The target was UPF0301 protein Ctha_0187 from Chlorobiales: MLDDYASPKRGILLIAGAQLIDPNFKRSVVLLCEHNEEGTFGLILNKPLDINISEAIEDIEDWDIALHAGGPVQPNTVHVLHRLGDEIEDAIEVVDGVYWGGNYETIRSMINTRHASPDDFRFFLGYSGWGPGQLQQEIDQDSWYQAKATANVVFNPVYDRMWARALRAKGGDYAIIANTPEDPRMN

The starting binder was a nanobody of 118 residues: QVQLQESGGGLVQAGGSLRLSCAASGTNSSKDVMGWYRQAPGKEREFVATILSEGITSYADSVKGRFTISRDNAKNTVYLQMNSLKPEDTAVYYCAVFILSLEQREYWGQGTQVTVSS

This is the structural model for those sequences.
């Protein structure tokens, strides 16, 4: 196992192992928004959908930023990450400078009155979920590597390089893993 | 008042096909997700497939390649084409409409039985 055995927690990035071929999670980077004895909730940071949020979400009219697939669970639900914890009440701080959810009327108002920048927000359809003990088993099997999340990583708009960059930032043997071809048949 | 009318369920041999339909009325949003969920006896309701009004689809792993979701926005109707049916697909299939918004709203049909015999 290339990673340490630290337990997963809120604010950890899960970085998909190169051998993980599940189409939902292949080459994914997942931010853990909650982890407790009932399970784990995460959002995939690097799977944009071919649709803008103003086209997809009723409350949003003028923002031209991509909606992402947060994961395969409840693909009918909308989830929000943002930088604005001082202005949006009831949001959960995931790591320093990264907030999850909050008062939706405040969010809607800030978006539609242009009091906030699109660069301060990310939107996700569905989420990634693990039952009790499930994530730890997957980590023990090298399906996921762990890193600390930062606001710079979470809000970085270069999604297609996020997986490899996260591995290279860990250094050592992780940088070698970052060079693995996405499709093994295309070596 | 939102109403969902499902049709197309029934009894079919393994390997066969069925097409489910669900017409929605009373919604006033063009920004929604329509979908199909199923519940087998003694099990929790599980996700089958969803489709956004823009045509983006999602499928459960157990049905990928066999089931196809589609929609007709002019008729506000969602379809589920189910091919290569297996006994494990036996369940009550529910149509659902979710209004994509920061305050989630959801509507469900009454369900239609699909039974796949060996």
């Amino acid at each position: 196992m290339l990673d340490d055995y630290a337990s997963p927690k809120r604010g950890i990035l899960l970085i998909a192992g190169a051998q993980l071929i599940d189409p939902n999670f292949k080459r994914s980077v997942v931010l853990l928004c909650e982890h407790n004895e009932e399970g784990t909730f995460g959002l995939i940071l690097n799977k944009p959908l071919d649709i803008n949020i103003s086209e997809a979400i009723e409350d949003i009219e003028d923002w031209d930023i991509a909606l992402h697939a947060g994961g395969p669970v409840q693909p009918n639900t909308v989830h929000v990450l943002h930088r604005l914890g001082d202005e949006i009440e009831d949001a959960i701080e995931v790591v320093d400078g990264v907030y999850w959810g909050g008062n939706y009327e405040t969010i809607r108002s800030m978006i539609n009155t242009r009091h906030a920048s699109p660069d301060d927000f990310r939107f996700f359809l569905g989420y990634s979920g693990w039952g009790p003990g499930q994530l730890q088993q997957e980590i023990d099997q090298d399906s996921w590597y762990q890193a600390k999340a930062t606001a710079n990583v979470v809000f970085n708009p270069v999604y297609d390089r996020m997986w490899a960059r996260a591995l290279r930032a860990k250094g050592g043997d992780y940088a070698i893993i970052a060079n693995t071809p996405e499709d093994p048949r295309m070596n | 008042q939102v109403q969902l009318q499902e049709s197309g369920g029934g009894l079919v041999q393994a390997g066969g096909s069925l097409r489910l339909s669900c017409a929605a009325s009373g919604t006033n949003s063009s920004k929604d997700v329509m979908g199909w969920y199923r519940q087998a006896p003694g099990k929790e309701r599980e996700f089958v497939a969803t489709i956004l009004s823009e045509g983006i689809t999602s499928y459960a792993d157990s049905v990928k390649g066999r089931f196809t979701i589609s929609r007709d926005n002019a008729k506000n109707t969602v379809y589920l084409q189910m091919n290569s049916l297996k006994p494990e697909d036996t369940a009550v299939y529910y149509c659902a409409v979710f209004i994509l918004s920061l305050e989630q709203r959801e509507y469900w049909g009454q369900g239609t039985q699909v039974t796949v015999s060996s």

The site combined hydrophobic target residues, including L49, I51, V78 and L125, with an exposed stretch from S54 to I60 and a loop bearing P75 and N76. The binder's CDR1 met the exposed stretch, CDR2 lay against target L49 and I51, and CDR3 ran past target E58 to the helix carrying Y104. Framework residues joined in around the target's P75 loop. Numbering runs sequentially along each chain and follows no antibody scheme. All structures and binding effects described here, however plausible, were computed and not measured.

The first round tested L100F in CDR3. The leucine packed against target A56, V78 and L125, and its backbone hydrogen-bonded to that of target E58. The variant's affinity was estimated to be lower than that of the starting design, which remained the running best. No reliable bound arrangement emerged, so crowding by the larger ring could only be conjectured.

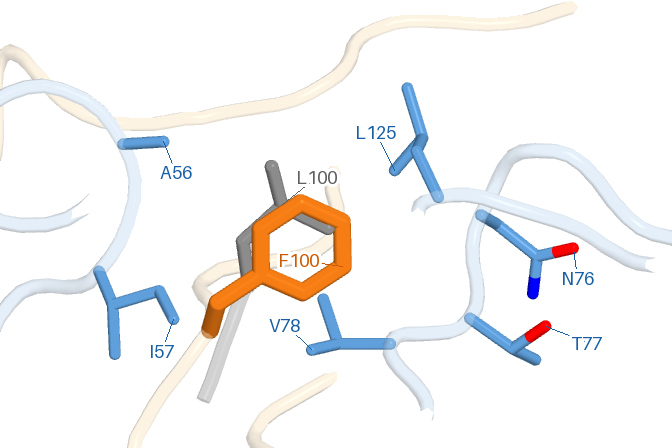
L100F near target A56, V78 and L125, with the old side chain gray, the new one orange and target residues blue. The close-ups each come from a single predicted structure, whose polar contacts are dashed; only those that persist from model to model count as bonds in the text.

Round two introduced V33M in CDR1, where valine only grazed target N76. The binder bearing V33M was predicted to engage the target more tightly and became the running best. Methionine packed against both P75 and N76 of the target, while binder T50 lost its contact with P75. The longer, flexible side chain probably filled space that valine could not reach.

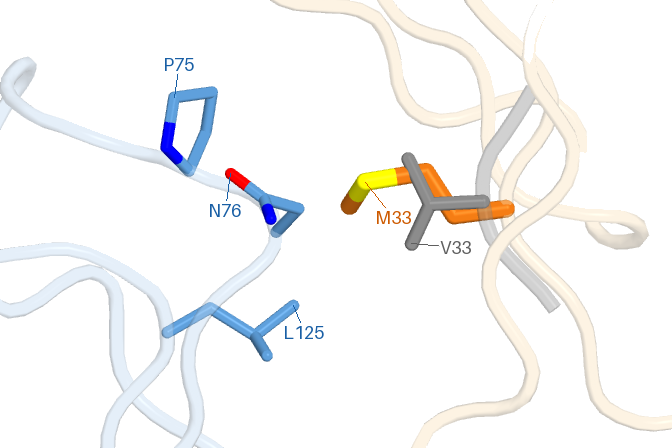
V33M beside target P75, N76 and L125.

Round three combined I99Y/E103D in CDR3. The isoleucine rested on target E58, while the glutamate lay against target Y104, close to the like charge of target E105. With I99Y/E103D, the binder appeared in the model to bind more tightly, and both mutations were kept. Tyrosine scarcely met E58, but aspartate hydrogen-bonded to Y104 and no longer approached E105, and binder L102 reached target V80. Reduced repulsion was a possible explanation, although neither mutation could be credited individually.

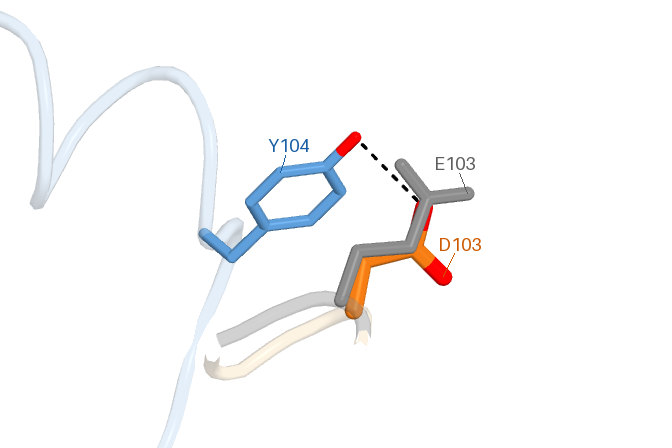
E103D beside target Y104.

Round four made the CDR2 mutation S53R, at a serine with no lasting target contact. The prediction was that the target would find this binder a tighter partner, and it became the running best. Arginine made no lasting contact either. Elsewhere, binder K31 gained a hydrogen bond to the backbone of target I57 and binder S58 settled on target P75, while L52, L102 and D103 of the binder each lost some packing. These shifts did not clearly explain the gain.

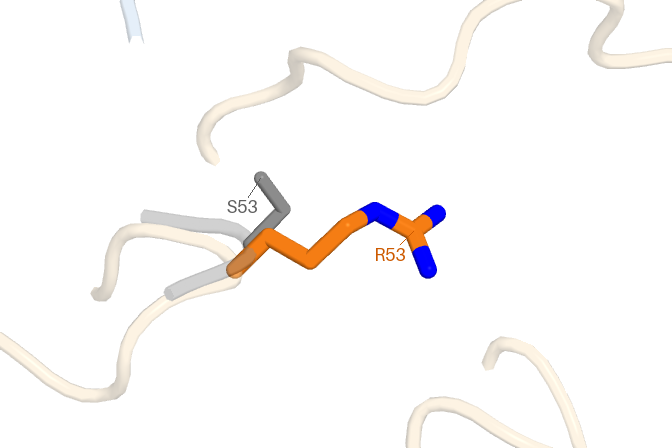
S53R, with no target residue near enough to be drawn.

In round five, L100M replaced the leucine that now packed against target N76, V78 and L125. The variant's affinity was estimated to be far lower than that of the running best, and it was set aside. Methionine preserved the backbone hydrogen bond to target E58 but none of the packing. Hydrophobicity alone was evidently insufficient, and leucine's branched shape probably mattered.

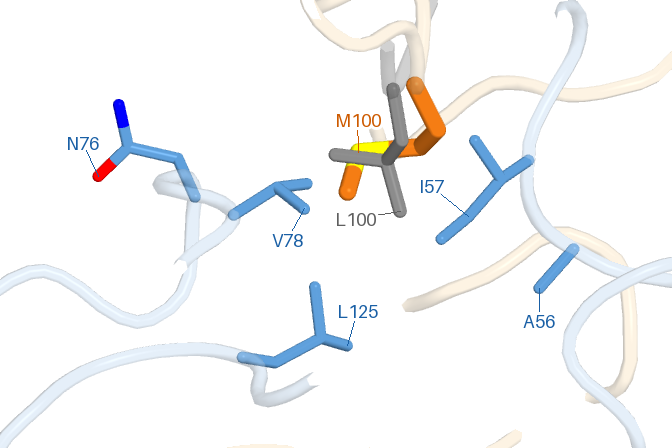
L100M near target N76, V78 and L125.

Round six paired S58Y in CDR2 with F98L in CDR3. The serine touched target P75, and the phenylalanine lay against target N76. The binder bearing S58Y/F98L was predicted to engage the target much less tightly than the running best, and neither mutation was retained. The complex could not be modelled with confidence. Added bulk beside the proline or lost aromatic surface beside the asparagine could have been responsible.

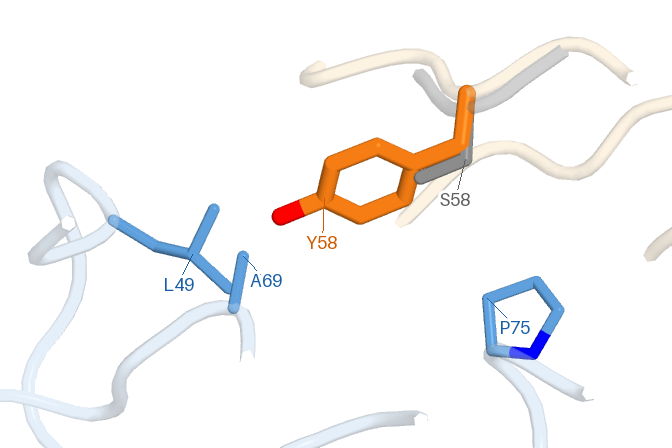
S58Y, laid onto the earlier design's pose, near target L49, A69 and P75.

Round seven examined K31L in CDR1. The lysine hydrogen-bonded to the target backbone at S54, I57 and I60 and packed against target E55 and A56. With K31L, the binder appeared to bind far less tightly in the calculation, so lysine stayed. No dependable placement was found for the variant. A lysine ammonium group can donate hydrogen bonds to several carbonyl oxygens at once, and leucine's inability to do so was the likely cause.

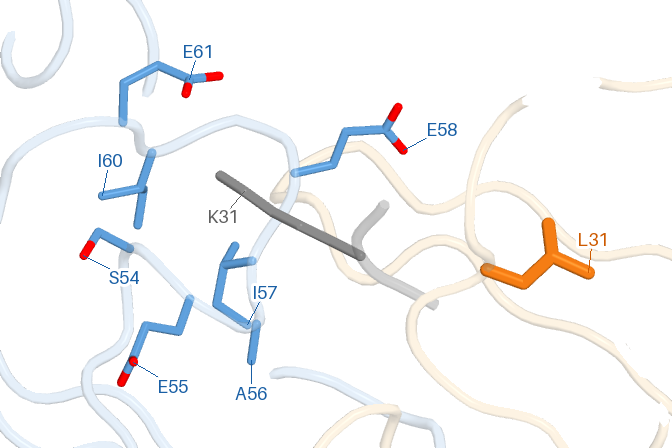
K31L, laid onto the earlier design's pose, near target S54, I57 and I60.

Round eight returned to L100F on the updated binder, whose leucine still sat against target N76, V78 and L125. The target was expected to find this variant a looser partner, and the running best stood. Phenylalanine kept those contacts and the backbone hydrogen bond, and added target I57. However, the binder's framework residues D61 and K64 lost their hydrogen bonds to target N24, suggesting that accommodating the ring shifted the binder at a cost elsewhere.

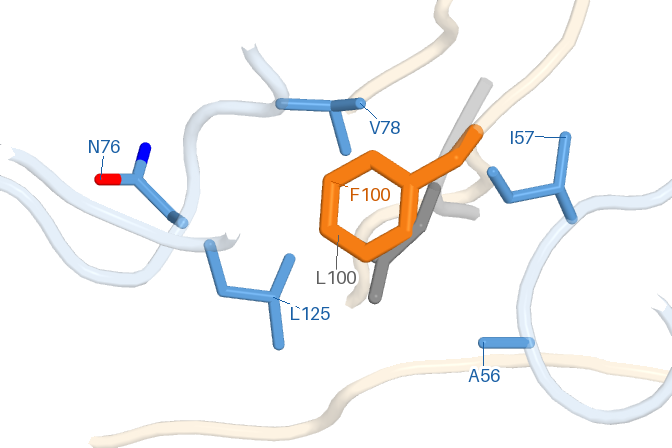
L100F among target I57, N76, V78 and L125.

Round nine tested E54Q in CDR2, where glutamate packed against target I51. The variant's affinity was estimated to be higher than that of the running best, which it replaced. Glutamine kept that packing and added a hydrogen bond to the backbone of target E55, while binder L102 and D103 regained their packing on target V80 and Y104, respectively. The amide probably helped both by donating a hydrogen bond and by removing a negative charge near an acidic stretch.

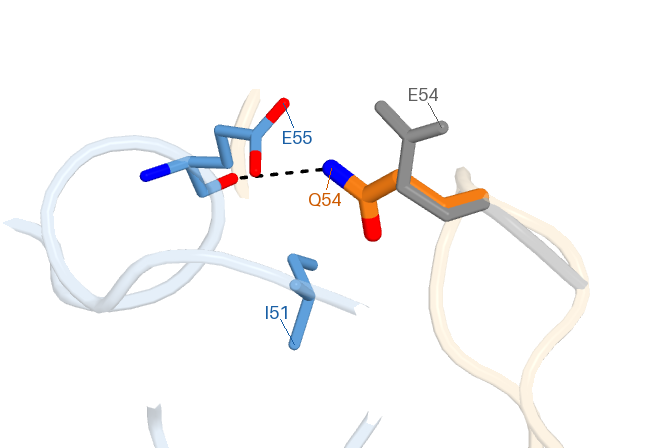
E54Q beside target I51 and E55.

Round ten combined L52I/L100F. The CDR2 leucine at 52 only brushed target I51 and L125, while that at 100 packed against target N76, V78 and L125. The binder bearing both mutations was predicted to engage the target far less tightly and was discarded. Isoleucine brushed only I51, and phenylalanine again added target I57. Despite some new contacts nearby, binder D61 lost its bond to target N24 and binder L102 left target V80. Since L100F had already been unfavorable alone, the effect of L52I remained unknown.

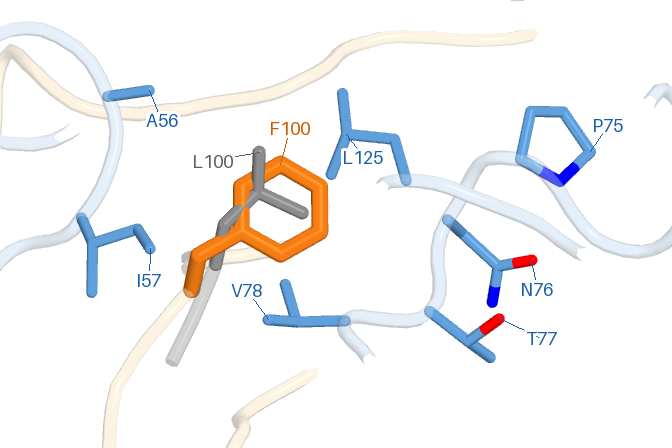
L100F near target I57, N76, V78 and L125.

Round eleven introduced S58L at the binder serine touching target P75. With S58L, the modelled binder appeared to bind much less tightly, and serine was retained. Leucine still met the proline, but binder M33 no longer did. Binder K31 also lost a salt bridge to target E61, and binder L102 lost target V80. Together with the earlier tyrosine variant, this suggested little room for a large side chain at position 58.

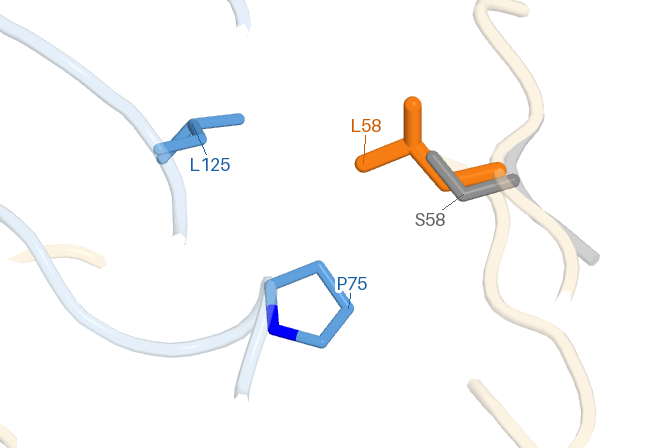
S58L near target P75 and L125.

In round twelve, D103E restored the original glutamate where aspartate packed against target Y104. The target was predicted to find the binder an essentially unchanged partner, and the running best was kept. Glutamate packed on the same tyrosine and again approached target E105. That repulsion apparently cost little, hinting that I99Y mattered more in round three, although the surrounding sequence had since changed.

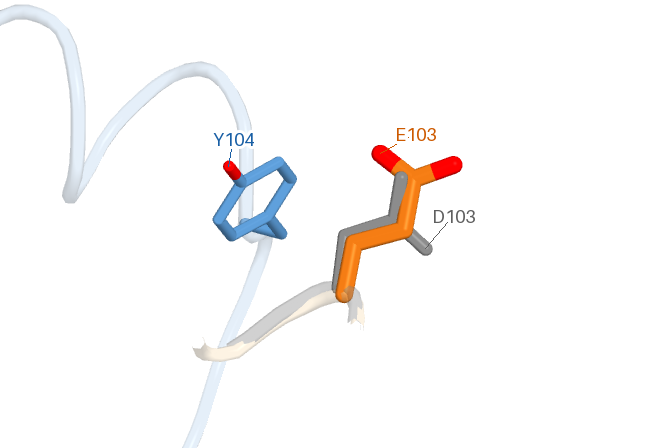
D103E beside target Y104.

Round thirteen tried D103N at the same contact with target Y104. The variant's affinity was estimated to be close to that of the running best, so aspartate stayed. Asparagine maintained the packing, while binder S29 lost a hydrogen bond to target E58. A negative charge seemed unnecessary at position 103.

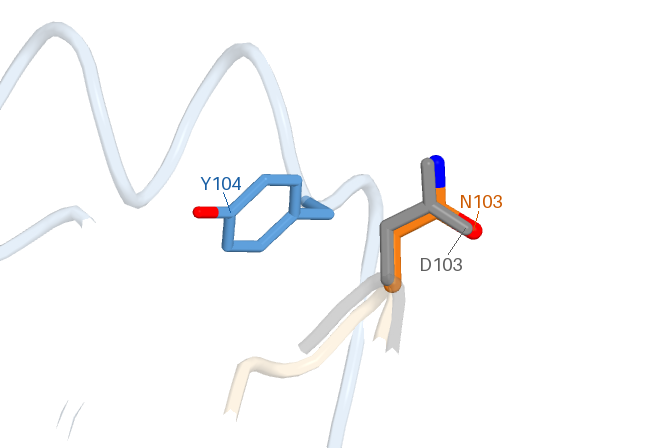
D103N beside target Y104.

Round fourteen applied L100F alone to the current binder, again replacing the leucine against target N76, V78 and L125. This variant was predicted to engage the target far less tightly than the running best and was dropped. The ring added target I57, and binder K31 and Y99 packed on target E58. Binder L102, however, exchanged target V80 for R108, and binder D103 left target Y104. The extra bulk probably displaced the neighboring part of CDR3.

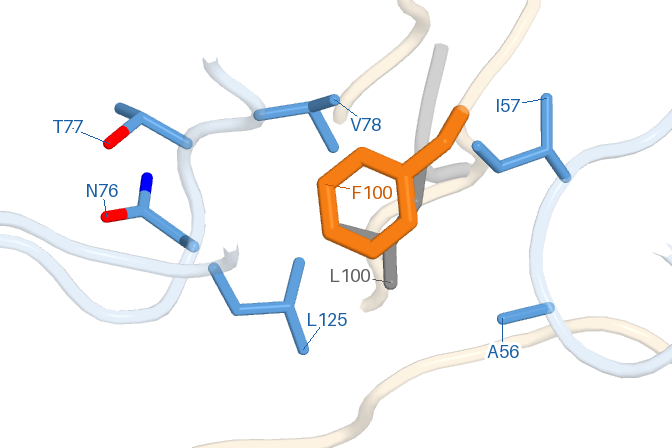
L100F surrounded by target A56, I57, N76, V78 and L125.

Round fifteen tested L52F, at the binder leucine that lightly touched target I51 and L125. With L52F, the binder appeared in the prediction to bind far less tightly, and leucine remained. Phenylalanine packed against target I51, A56 and L125, but binder I56 moved from target L49 and I51 to D50, and binder M33 lost target P75. The ring seemed to gain its contacts at its neighbors' expense.

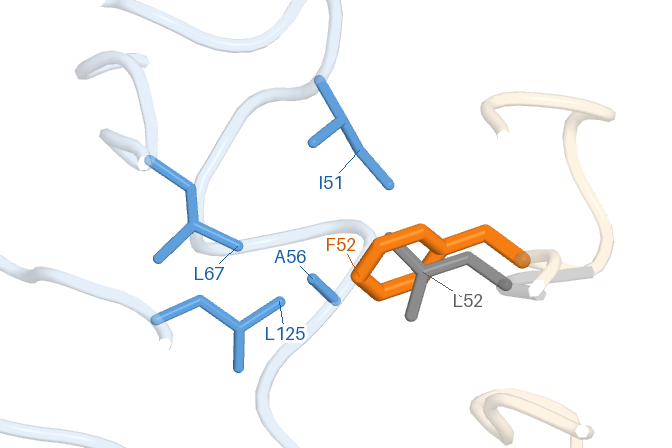
L52F among target I51, A56, L67 and L125.

Round sixteen made F98W, at the CDR3 phenylalanine lying against target N76. The target was expected to find this binder a tighter partner, and it became the running best. Tryptophan kept the contact, and framework Y37 now also packed on N76, although binder S29 lost its hydrogen bond to target E58. The broader indole ring may have enclosed the asparagine more completely.

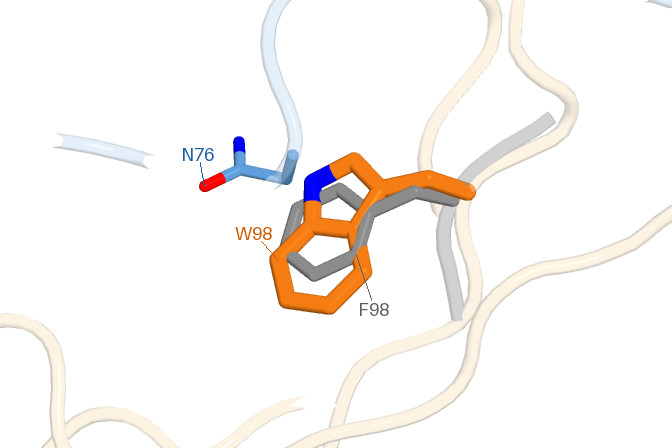
F98W beside target N76.

Round seventeen revisited D103N, with the aspartate still resting on target Y104. Affinity was estimated to be about equal to that of the running best, and the mutation was not adopted. Asparagine packed in the same way, again suggesting that this contact was indifferent to charge.

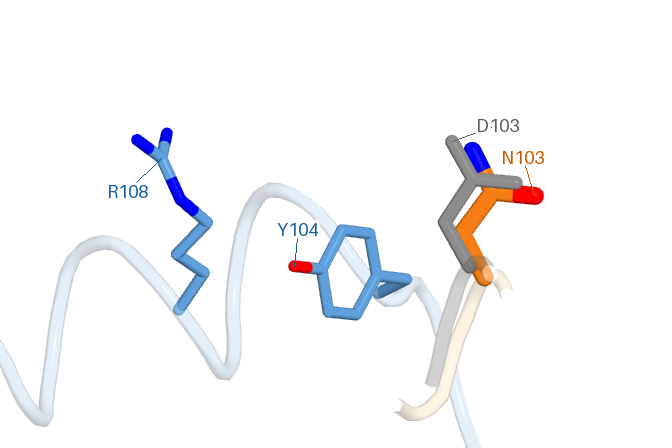
D103N near target Y104 and R108.

Round eighteen tested Q104N in CDR3, where glutamine hydrogen-bonded to the backbone of target N76. The binder bearing Q104N was predicted to engage the target about as tightly as the running best, which stood. The shorter amide made the same bond, and binder S29 regained its bond to target E58. Either side chain apparently had sufficient reach.

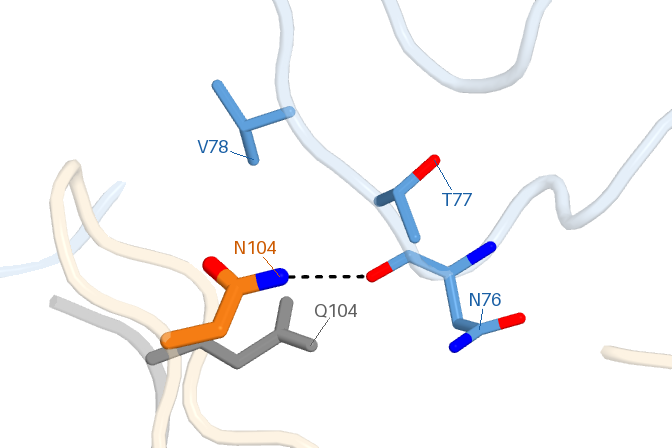
Q104N near target N76, T77 and V78.

The best design overall was that of round sixteen, carrying V33M/S53R/E54Q/F98W/I99Y/E103D. Its interface was modelled with confidence, and it was predicted to bind far more tightly than the starting nanobody.

Its sequence was: QVQLQESGGGLVQAGGSLRLSCAASGTNSSKDMMGWYRQAPGKEREFVATILRQGITSYADSVKGRFTISRDNAKNTVYLQMNSLKPEDTAVYYCAVWYLSLDQREYWGQGTQVTVSS

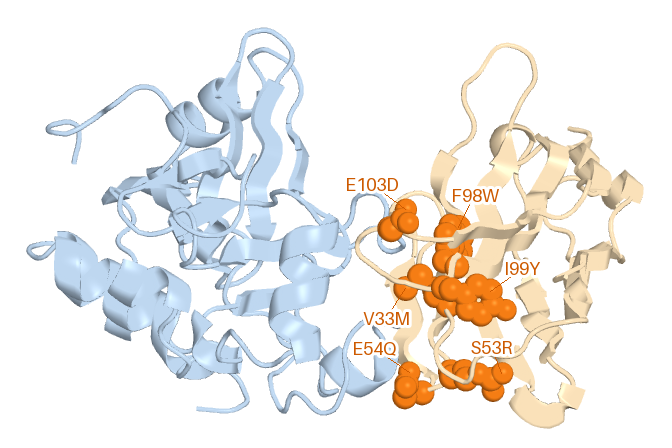
The final complex, with the target pale blue, the binder pale orange and side chains that differ from the start as orange spheres.

The predictions favored a binder with lysine at 31 to bond to the target backbone between S54 and I60, and leucine at 100 to fit against target V78 and L125. Around target P75 and N76, they favored methionine at 33, tryptophan at 98, a small serine at 58 and an amide at 104. Near target I51 and E55, neutral glutamine was preferred to glutamate at binder position 54. Arginine at 53 was favored for reasons that remained unclear, whereas position 103 accepted aspartate, glutamate or asparagine. Binder Y37, I56, L102 and R105 also contributed contacts but were never varied. The changes to avoid were a hydrophobic replacement for lysine 31, methionine at 100, and added bulk at 52, 58 or 100, where even a larger side chain that made new contacts tended to disturb others and lower the predicted affinity.